# Mutations in a minibinder against a Bacteroidaceae thioesterase-domain protein

The covered surface comprises a β-strand, a helix and neighboring loops of the target, a Bacteroidaceae protein containing a thioesterase superfamily domain. The 94-residue minibinder pairs its fourth strand with that target strand. All structures and binding changes are computed, and none is confirmed by measurement.

Target sequence: MDEVVKFRHSMPVQIRFSDVDQFGHVNNSVYFSLYDLAKTTYVKEVFGSANWSEMAIVVANINANFFHPVFFSDSLAIETTVVHLGNKSFTLLQRAVTTDTHEVKCECRTVMVGFDLSTQEPMQIPDKYKEAICRYEGKDLATLSRE

Starting binder: GSFRADFDLKNGITLSIRVDLDDDGDFRFSLTLDGAMSSKLSVAAAKEIYDKFGIDPDEDLGNQQIDIKIINKNEIVIKVKFGDVEQQKTVKKQ

In silico complex, binder last:
């Protein structure tokens, strides 16, 4: 049984007709583009003007589940939260939901790893970023580090 | 460089996945469903496309999951589950 996940971050989006009709037969990465934009917005809002020269954040795993098709007429938002915060990583959960009925169309879990650019190895996420996530989500580290 | 994999699903539908991972760690991911009708379909596409090509993702494809694990900058593992079809490929950068 899935637990209720609270989302404090929501980014309204619109599925563009040109993503479908203009190209007809092209590969379409609409969900990935929307998740990526929402991730960037979340990171900017949560970490603020953090200096990213001290740590890169790289993707280690993406798991996407597609529950229902999205239609051109849907009014959609991408919700983003951190569901796990480890020593060297954090896991984003993102959902594409209809804004009128809050129907979950798909969800994506992304494991992000802190990465030291000089050593090219995973590194501990600095405490200030862990604290920023906890403050934004209204949860303590013990809760977010729980499996 | 990019990673590419094709998965043959039931009813003659092929899922093509492309993963682009740049040197800055930016991740781009796209997928196409291609079937006997010689058409491409994004999993997130509007209902009009599904109806046009006679694809019902709830019935023809079942529950859909894509898992991508990045082993290193030159190697990823892609696992797909579409209904009762489950396939996994280890993909090296082209």
């Amino acid at each position: 049984m899935d637990e209720v996940v609270k989302f404090r971050h929501s980014m309204p989006v619109q599925i563009r007709f040109s993503d479908v009709d203009q190209f007809g037969h092209v590969n379409n990465s609409v969900y990935f583009s929307l998740y990526d934009l929402a991730k960037t917005t979340y990171v900017k809002e949560v970490f603020g003007s953090a200096n990213w020269s001290e740590m890169a954040i790289v993707v280690a795993n993406i798991n996407a589940n597609f529950f229902h098709p999205v239609f051109f007429s849907d009014s959609l938002a991408i919700e983003t939260t951190v569901v796990h915060l480890g020593n060297k990583s954090f896991t984003l959960l993102q959902r594409a939901v209809t804004t009128d009925t809050h129907e979950v169309k798909c969800e994506c879990r992304t494991v992000m790893v802190g990465f030291d650019l000089s050593t090219q190895e995973p590194m501990q996420i600095p405490d200030k970023y862990k604290e920023a996530i906890c403050r934004y989500e209204g949860k303590d580290l013990a809760t977010l580090s729980r499996e | 460089g990019s990673f590419r994999a094709d998965f043959d699903l039931k009813n003659g539908i092929t899922l093509s996945i492309r993963v682009d991972l740049d040197d800055d760690g930016d991740f781009r991911f796209s997928l196409t469903l291609d079937g006997a009708m010689s058409s491409k379909l994004s999993v997130a596409a509007a209902k009009e496309i599904y109806d046009k090509f006679g694809i019902d993702p709830d019935e023809d494809l079942g529950n859909q999951q894509i898992d991508i694990k990045i082993i290193n900058k030159n190697e990823i593992v892609i696992k797909v589950k579409f209904g009762d079809v489950e396939q996994q490929k280890t993909v090296k950068k082209q």

Each variant is built on and compared with the baseline, the best design so far. Mutated residues always belong to the binder.

## Tyrosine in place of Phe27, tryptophan in place of Arg28, aspartate in place of Gln64

In the third strand, Phe27 rests on target Val59 and Ile62, while Arg28 has no steady contact. Fourth-strand Gln64 packs and pairs backbones with target Phe66. The combination is predicted to reduce affinity. No reliable pose emerges; added polarity beside hydrophobic residues may contribute.

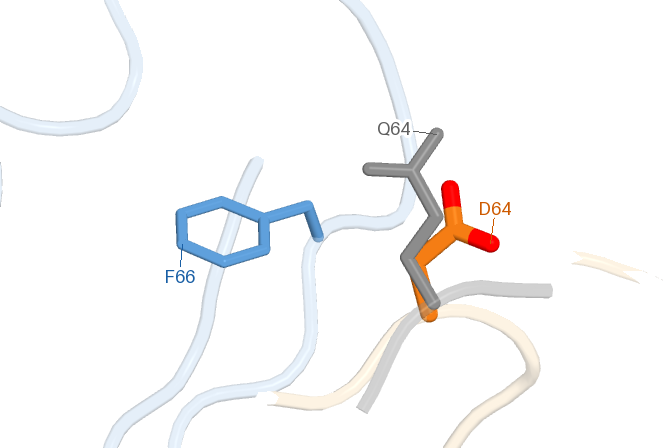
Aspartate in place of Gln64 near target Phe66, with old side chains gray, new ones orange and target residues blue. These views use one predicted model apiece and draw its polar contacts as dashes; only those that persist from model to model count as bonds in the text.

## Proline in place of Asn63

Binder Asn63, in the loop preceding the fourth strand, makes no lasting contact. With proline, predicted binding improves, and this variant becomes the baseline. The pose shifts: Pro63 grazes target Asn28 and Phe66, and binder Val43 reaches target Gln22, while binder Gln64 and Gln65 lose some packing. Proline may help by stiffening the loop.

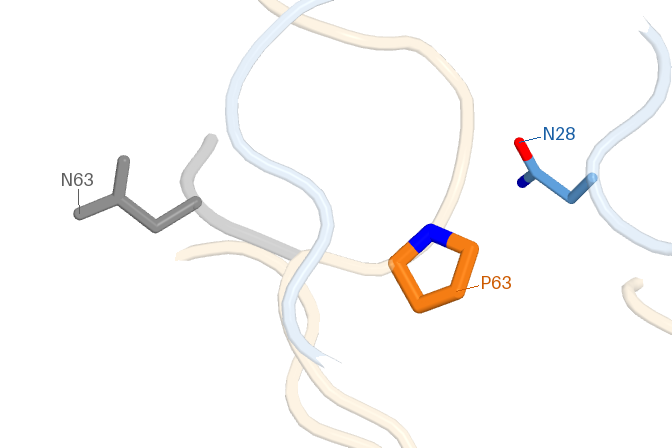
Proline in place of Asn63 near target Asn28, with the old binder overlaid on the new pose.

## Alanine in place of Pro63, tryptophan in place of Gln64, threonine in place of Ile66

Pro63 lightly touches target Asn28 and Phe66, and Gln64 pairs with the latter. Fourth-strand Ile66 bonds to target Ala64's backbone and packs against target Phe66. The variant performs far worse than the baseline in prediction, and its placement is uncertain. Lost loop rigidity and hydrophobic packing are plausible causes.

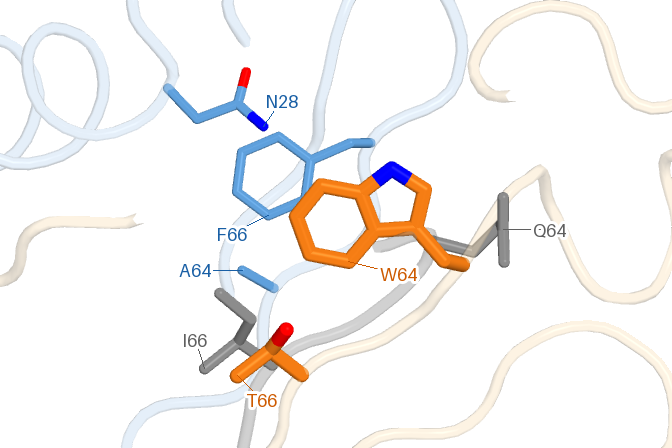
Tryptophan in place of Gln64 and threonine in place of Ile66, with target Asn28, Ala64 and Phe66.

## Glutamate in place of Val43, tryptophan in place of Tyr50, arginine in place of Ile66

On the binder's helix, Val43 meets target Gln22, and Tyr50 brushes target Phe23 and His25. Ile66 lies against target Phe66. The computed consequence is a large loss in binding, with no dependable pose. Burying charges where aliphatic side chains sat is probably costly.

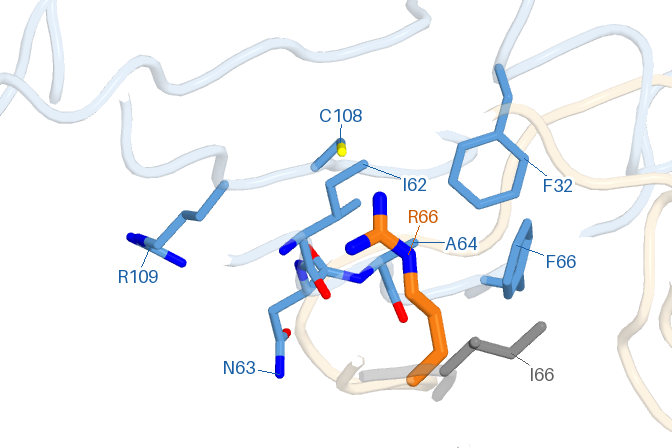
Arginine in place of Ile66, overlaid on the earlier pose, near target Phe32, Ile62, Ala64 and Phe66.

## Tyrosine in place of Arg28, glutamate in place of Lys40, methionine in place of Ile70

Arg28 and loop residue Lys40 lack steady contacts, whereas fourth-strand Ile70 packs and pairs with target Ala60. The variant is predicted to perform like the baseline, which stays. Met70 preserves both interactions, Tyr28 skims target Asp36 and Glu40 remains free. A new backbone bond from binder Leu31 to target Ser29 may offset lost helix packing.

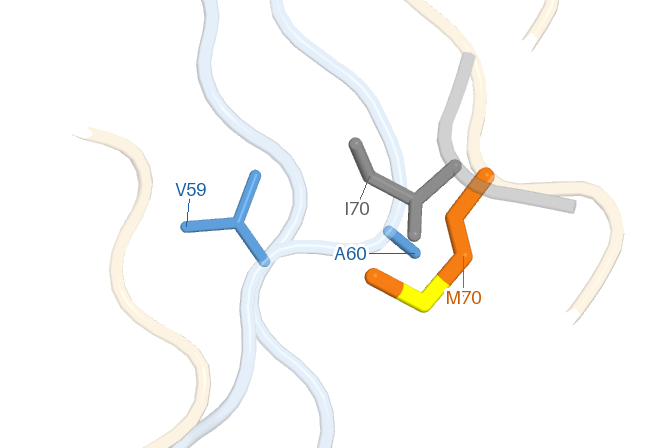
Methionine in place of Ile70 beside target Val59 and Ala60.

## Leucine in place of Ile66, valine in place of Ile68

Ile66 contacts target Ala64 and Phe66, and Ile68 makes backbone bonds with target Asn61 and Ile62. With these mutations, the modelled binder holds the target less firmly. The backbone bonds survive, but Leu66 packs on target Phe32 instead of Phe66. Binder Leu31 loses target Phe32, and binder Asp26 approaches the like-charged target Asp36. Side-chain shape appears to matter even when strand pairing persists.

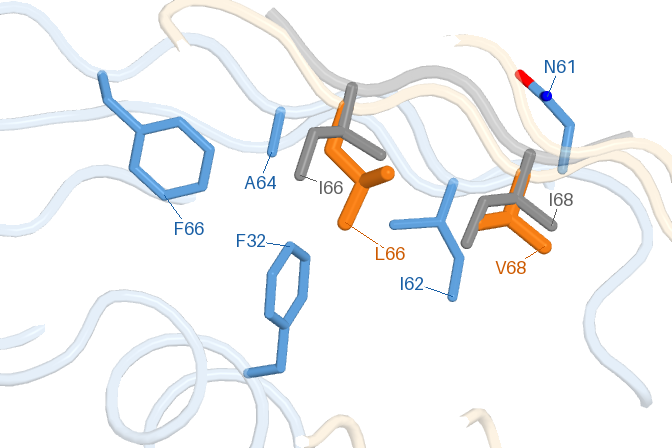
Leucine in place of Ile66 and valine in place of Ile68, with target Phe32, Asn61, Ile62, Ala64 and Phe66.

## Glutamate in place of Leu31, threonine in place of Gln64

Third-strand Leu31 leans on target Ser29 and Phe32, and Gln64 pairs with target Phe66. The change is predicted to be affinity-neutral and is not kept. Thr64 retains the backbone bond, while Glu31 hydrogen-bonds to target Asn28, perhaps compensating for leucine's packing.

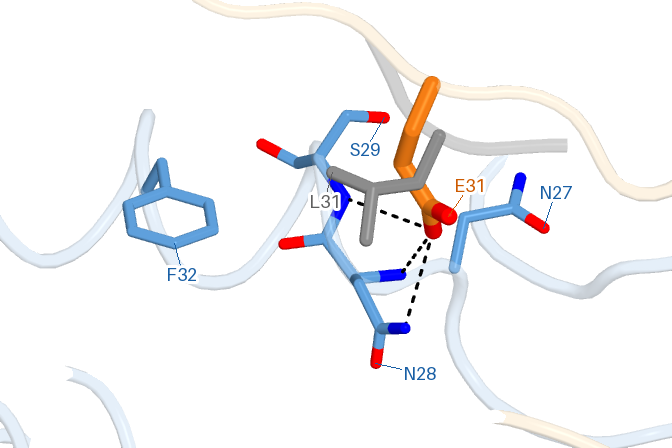
Glutamate in place of Leu31 among target Asn27, Asn28, Ser29 and Phe32.

## Methionine in place of Ala46, valine in place of Ile68

Helix residue Ala46 sits against target Phe23, and Ile68 bonds to target Asn61 and Ile62. Predicted binding suffers greatly, leaving no trustworthy pose. Valine at 68 now appears in two weaker variants, though never alone.

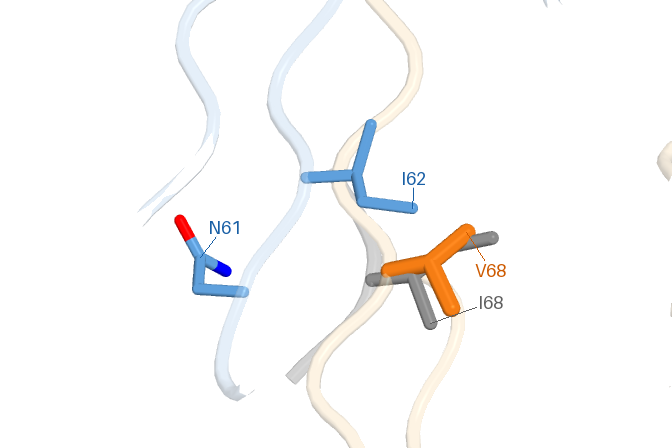
Valine in place of Ile68 beside target Asn61 and Ile62.

## Leucine in place of Gln64 and of Gln65

Gln64 pairs with target Phe66; Gln65 packs against target Asn63 and hydrogen-bonds to target Asn65. The variant is expected to perform worse than the baseline, and its position is unresolved. Leucine's side chain cannot hydrogen-bond, which probably suits these asparagines poorly.

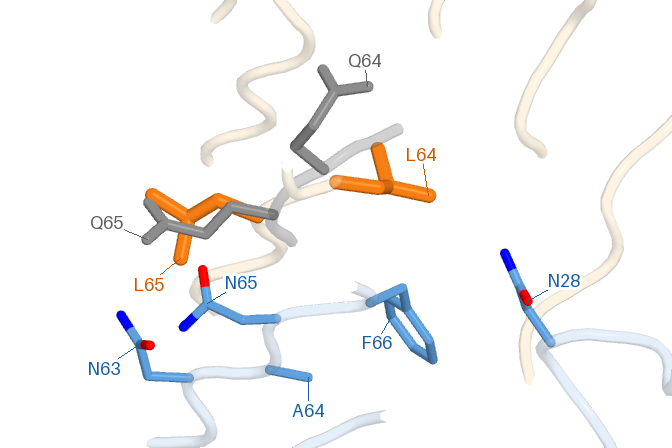
Leucines in place of Gln64 and Gln65, near target Asn63, Asn65 and Phe66.

## Alanine in place of Leu31, aspartate in place of Ser39, glutamine in place of Asp67

Leu31 covers target Ser29 and Phe32, and loop residue Ser39 just reaches target Gln22. Fourth-strand Asp67 hydrogen-bonds to target Asn61 and Asn63. The predicted result is a large loss, without a settled pose. Glutamine may be too long for those bonds, but its effect is not isolated.

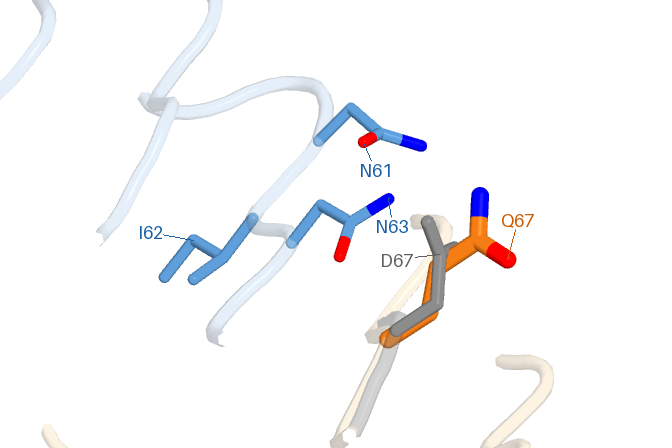
Glutamine in place of Asp67 beside target Asn61, Ile62 and Asn63.

## Asparagine in place of Asp67

Asp67 bridges target Asn61 and Asn63, also packing against the latter. The binder bearing asparagine underperforms the baseline in prediction. The pose shifts, and Asn67 keeps only the Asn61 bond, while binder Gln65 bonds to target Asn63 instead. The broken bridge may explain the loss in this background.

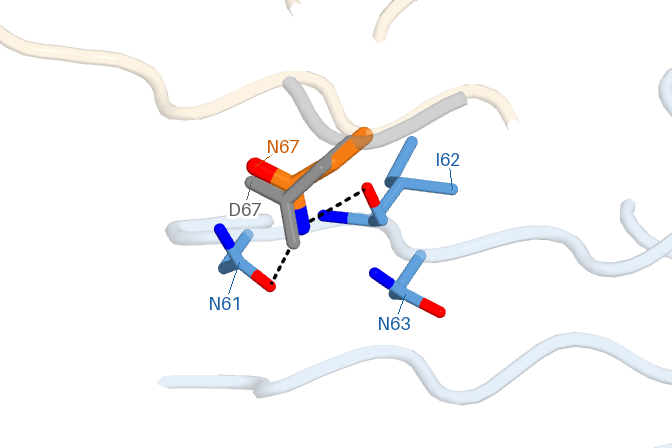
Asparagine in place of Asp67 beside target Asn61, Ile62 and Asn63.

## Serine in place of Leu31, methionine in place of Lys69

Leu31 rests on target Ser29 and Phe32, while fourth-strand Lys69 scarcely contacts target Ala60 and Asn61. The binder is predicted to hold the target more firmly, and both mutations enter the baseline. Ser31 only brushes target Asn28 and Ser29, but Met69 packs against target Asn61. That uncharged contact may help, although the contributions cannot be separated.

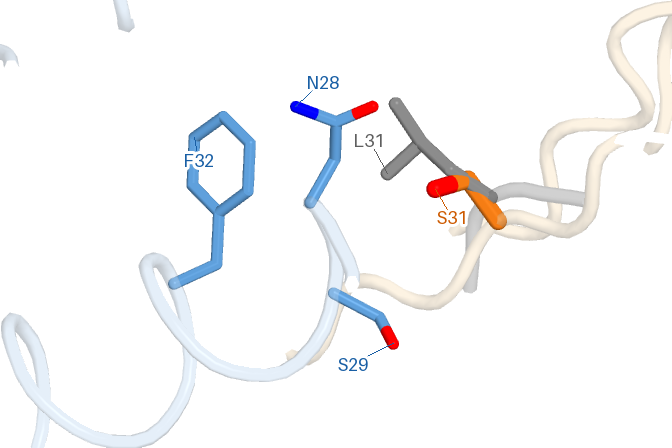
Serine in place of Leu31 near target Asn28, Ser29 and Phe32.

## Leucine in place of Ile66, glutamine in place of Asp67, leucine in place of Ile68

These consecutive residues bond along target Asn61 to Ala64, with Ile66 also packing against target Phe66. The combination is predicted to reduce affinity sharply and yields no credible pose. Replacing two β-branched residues, which favor strands, may disturb the pairing.

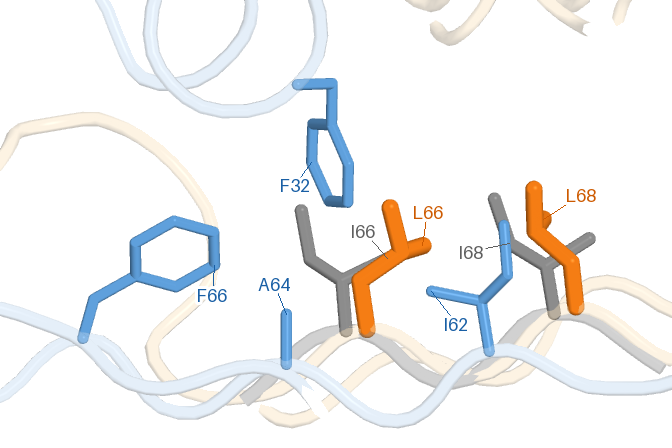
Leucines in place of Ile66 and Ile68, with target Phe32, Ile62, Ala64 and Phe66.

## Phenylalanine in place of Gly62

Loop residue Gly62 has no persistent contact. With phenylalanine, computed binding improves, giving a new baseline. The ring packs against target His25, Phe66, His68 and Pro69, and binder Pro57 gains target Phe23. It likely fills a ring-lined patch that glycine leaves uncovered.

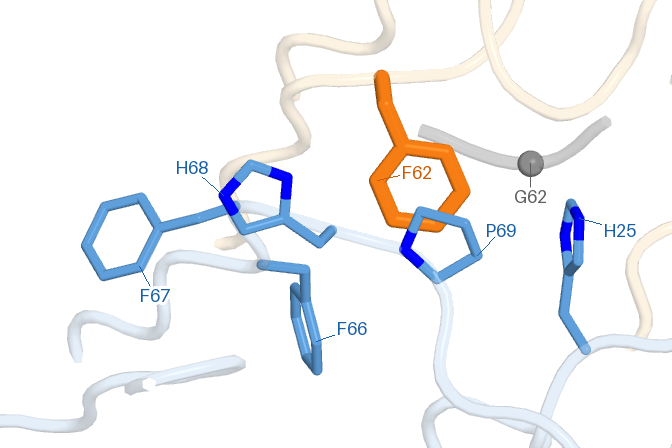
Phenylalanine in place of Gly62 near target His25, Phe66, His68 and Pro69, with the old binder overlaid on the new pose.

## Serine in place of Gly35, asparagine in place of Gln65, glycine in place of Ile66

Loop residue Gly35 lacks steady contacts, Gln65 bonds to target Asn65, and Ile66 engages target Ala64 and Phe66. The variant is predicted to perform far worse than the baseline, with no clear placement. Glycine removes the side chain that meets target Phe66 and may loosen the strand.

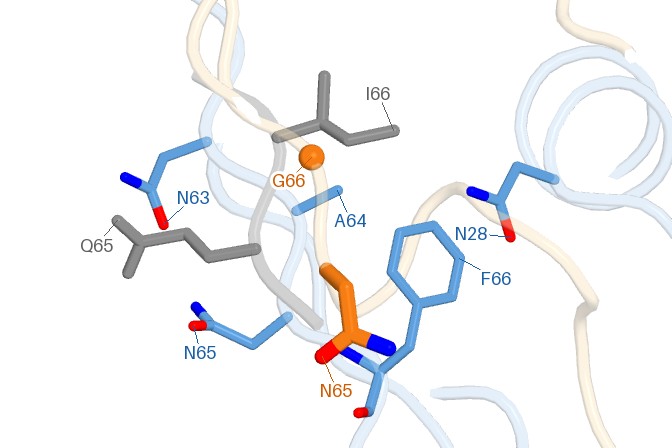
Glycine in place of Ile66 and asparagine in place of Gln65, overlaid on the earlier pose, near target Asn63, Ala64, Asn65 and Phe66.

## Isoleucine in place of Ala46, leucine in place of Ile55, asparagine in place of Asp67

Ala46 now grazes target Gln22, loop residue Ile55 has no steady partner, and Asp67 bridges target Asn61 and Asn63. The predicted consequence is a gain, and all three mutations carry forward. Ile46 packs against target Gln22 and Phe23, while binder Ala36 and Lys47 also engage Phe23. Leu55 stays free, and this time Asn67 preserves the bridge. Fuller coverage of Phe23 is a plausible, unisolated cause.

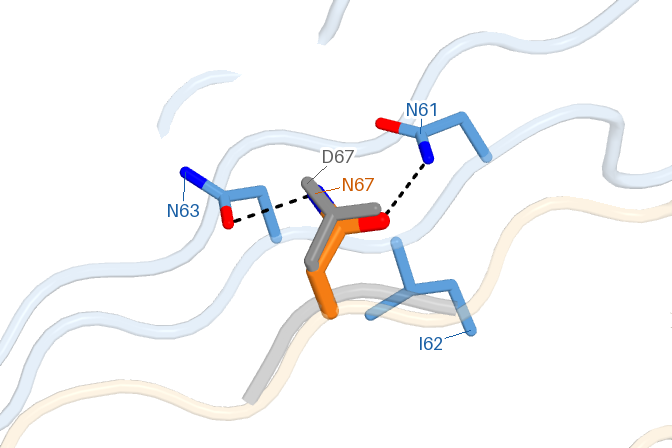
Asparagine in place of Asp67 with target Asn61, Ile62 and Asn63.

## Leucine in place of Pro57, lysine in place of Met69

Loop residue Pro57 lies on target Phe23, and Met69 on target Asn61. In prediction, the variant underperforms the baseline by a wide margin. Leu57 contacts target His25 and Pro69 instead, and Lys69 barely reaches target Ala60 and Asn61. Binder Ala36, Met37 and Ile46 lose contacts with target Gln22 or Phe23, suggesting a loosened hold on that loop.

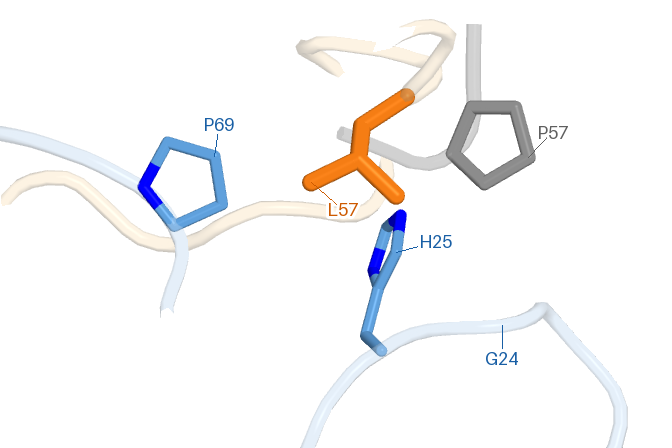
Leucine in place of Pro57 near target Gly24, His25 and Pro69, with the old binder overlaid on the new pose.

## The final design

The best design carries Ser31, Ile46, Leu55, Phe62, Pro63, Asn67 and Met69. It is predicted to bind far better than the start, through a confidently modelled interface.

Final binder: GSFRADFDLKNGITLSIRVDLDDDGDFRFSSTLDGAMSSKLSVAAIKEIYDKFGLDPDEDLFPQQINIMIINKNEIVIKVKFGDVEQQKTVKKQ

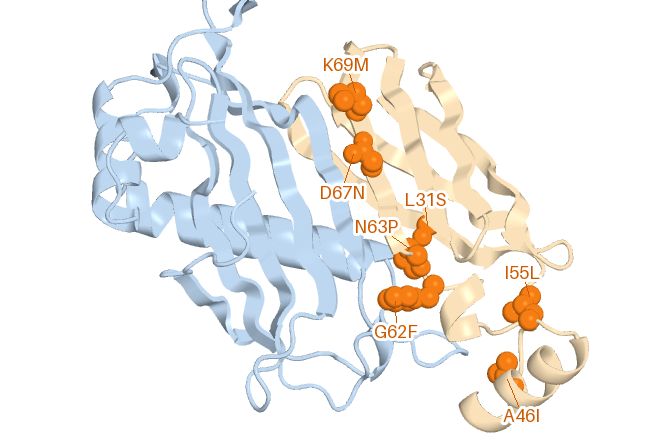
The final complex, with the target pale blue, the binder pale orange and mutated side chains as orange spheres.

## What the predictions favor

The predictions favor backbone pairing of binder positions 64, 66, 68 and 70 along target Ala60 to Phe66. Isoleucine is preferred at 66 and 68, although their replacements are never tested singly. Facing the target strand's asparagines, the models favor glutamine at 65, methionine at 69, and aspartate or asparagine at 67, provided it bridges target Asn61 and Asn63.

Around that strand, the favored binder has Phe27 and Phe29 against target Phe32, an aromatic ring at 62 and proline at 63. Its Val43, Ile46, Lys47, Tyr50 and Pro57 surround target Phe23. Position 31 accepts polar residues, and 70 accepts methionine.

The predictions argue against charged, polar or absent side chains at 66, glutamine at 67, and changes that uncover target Gln22 and Phe23, with the caution that this evidence comes from combined mutations.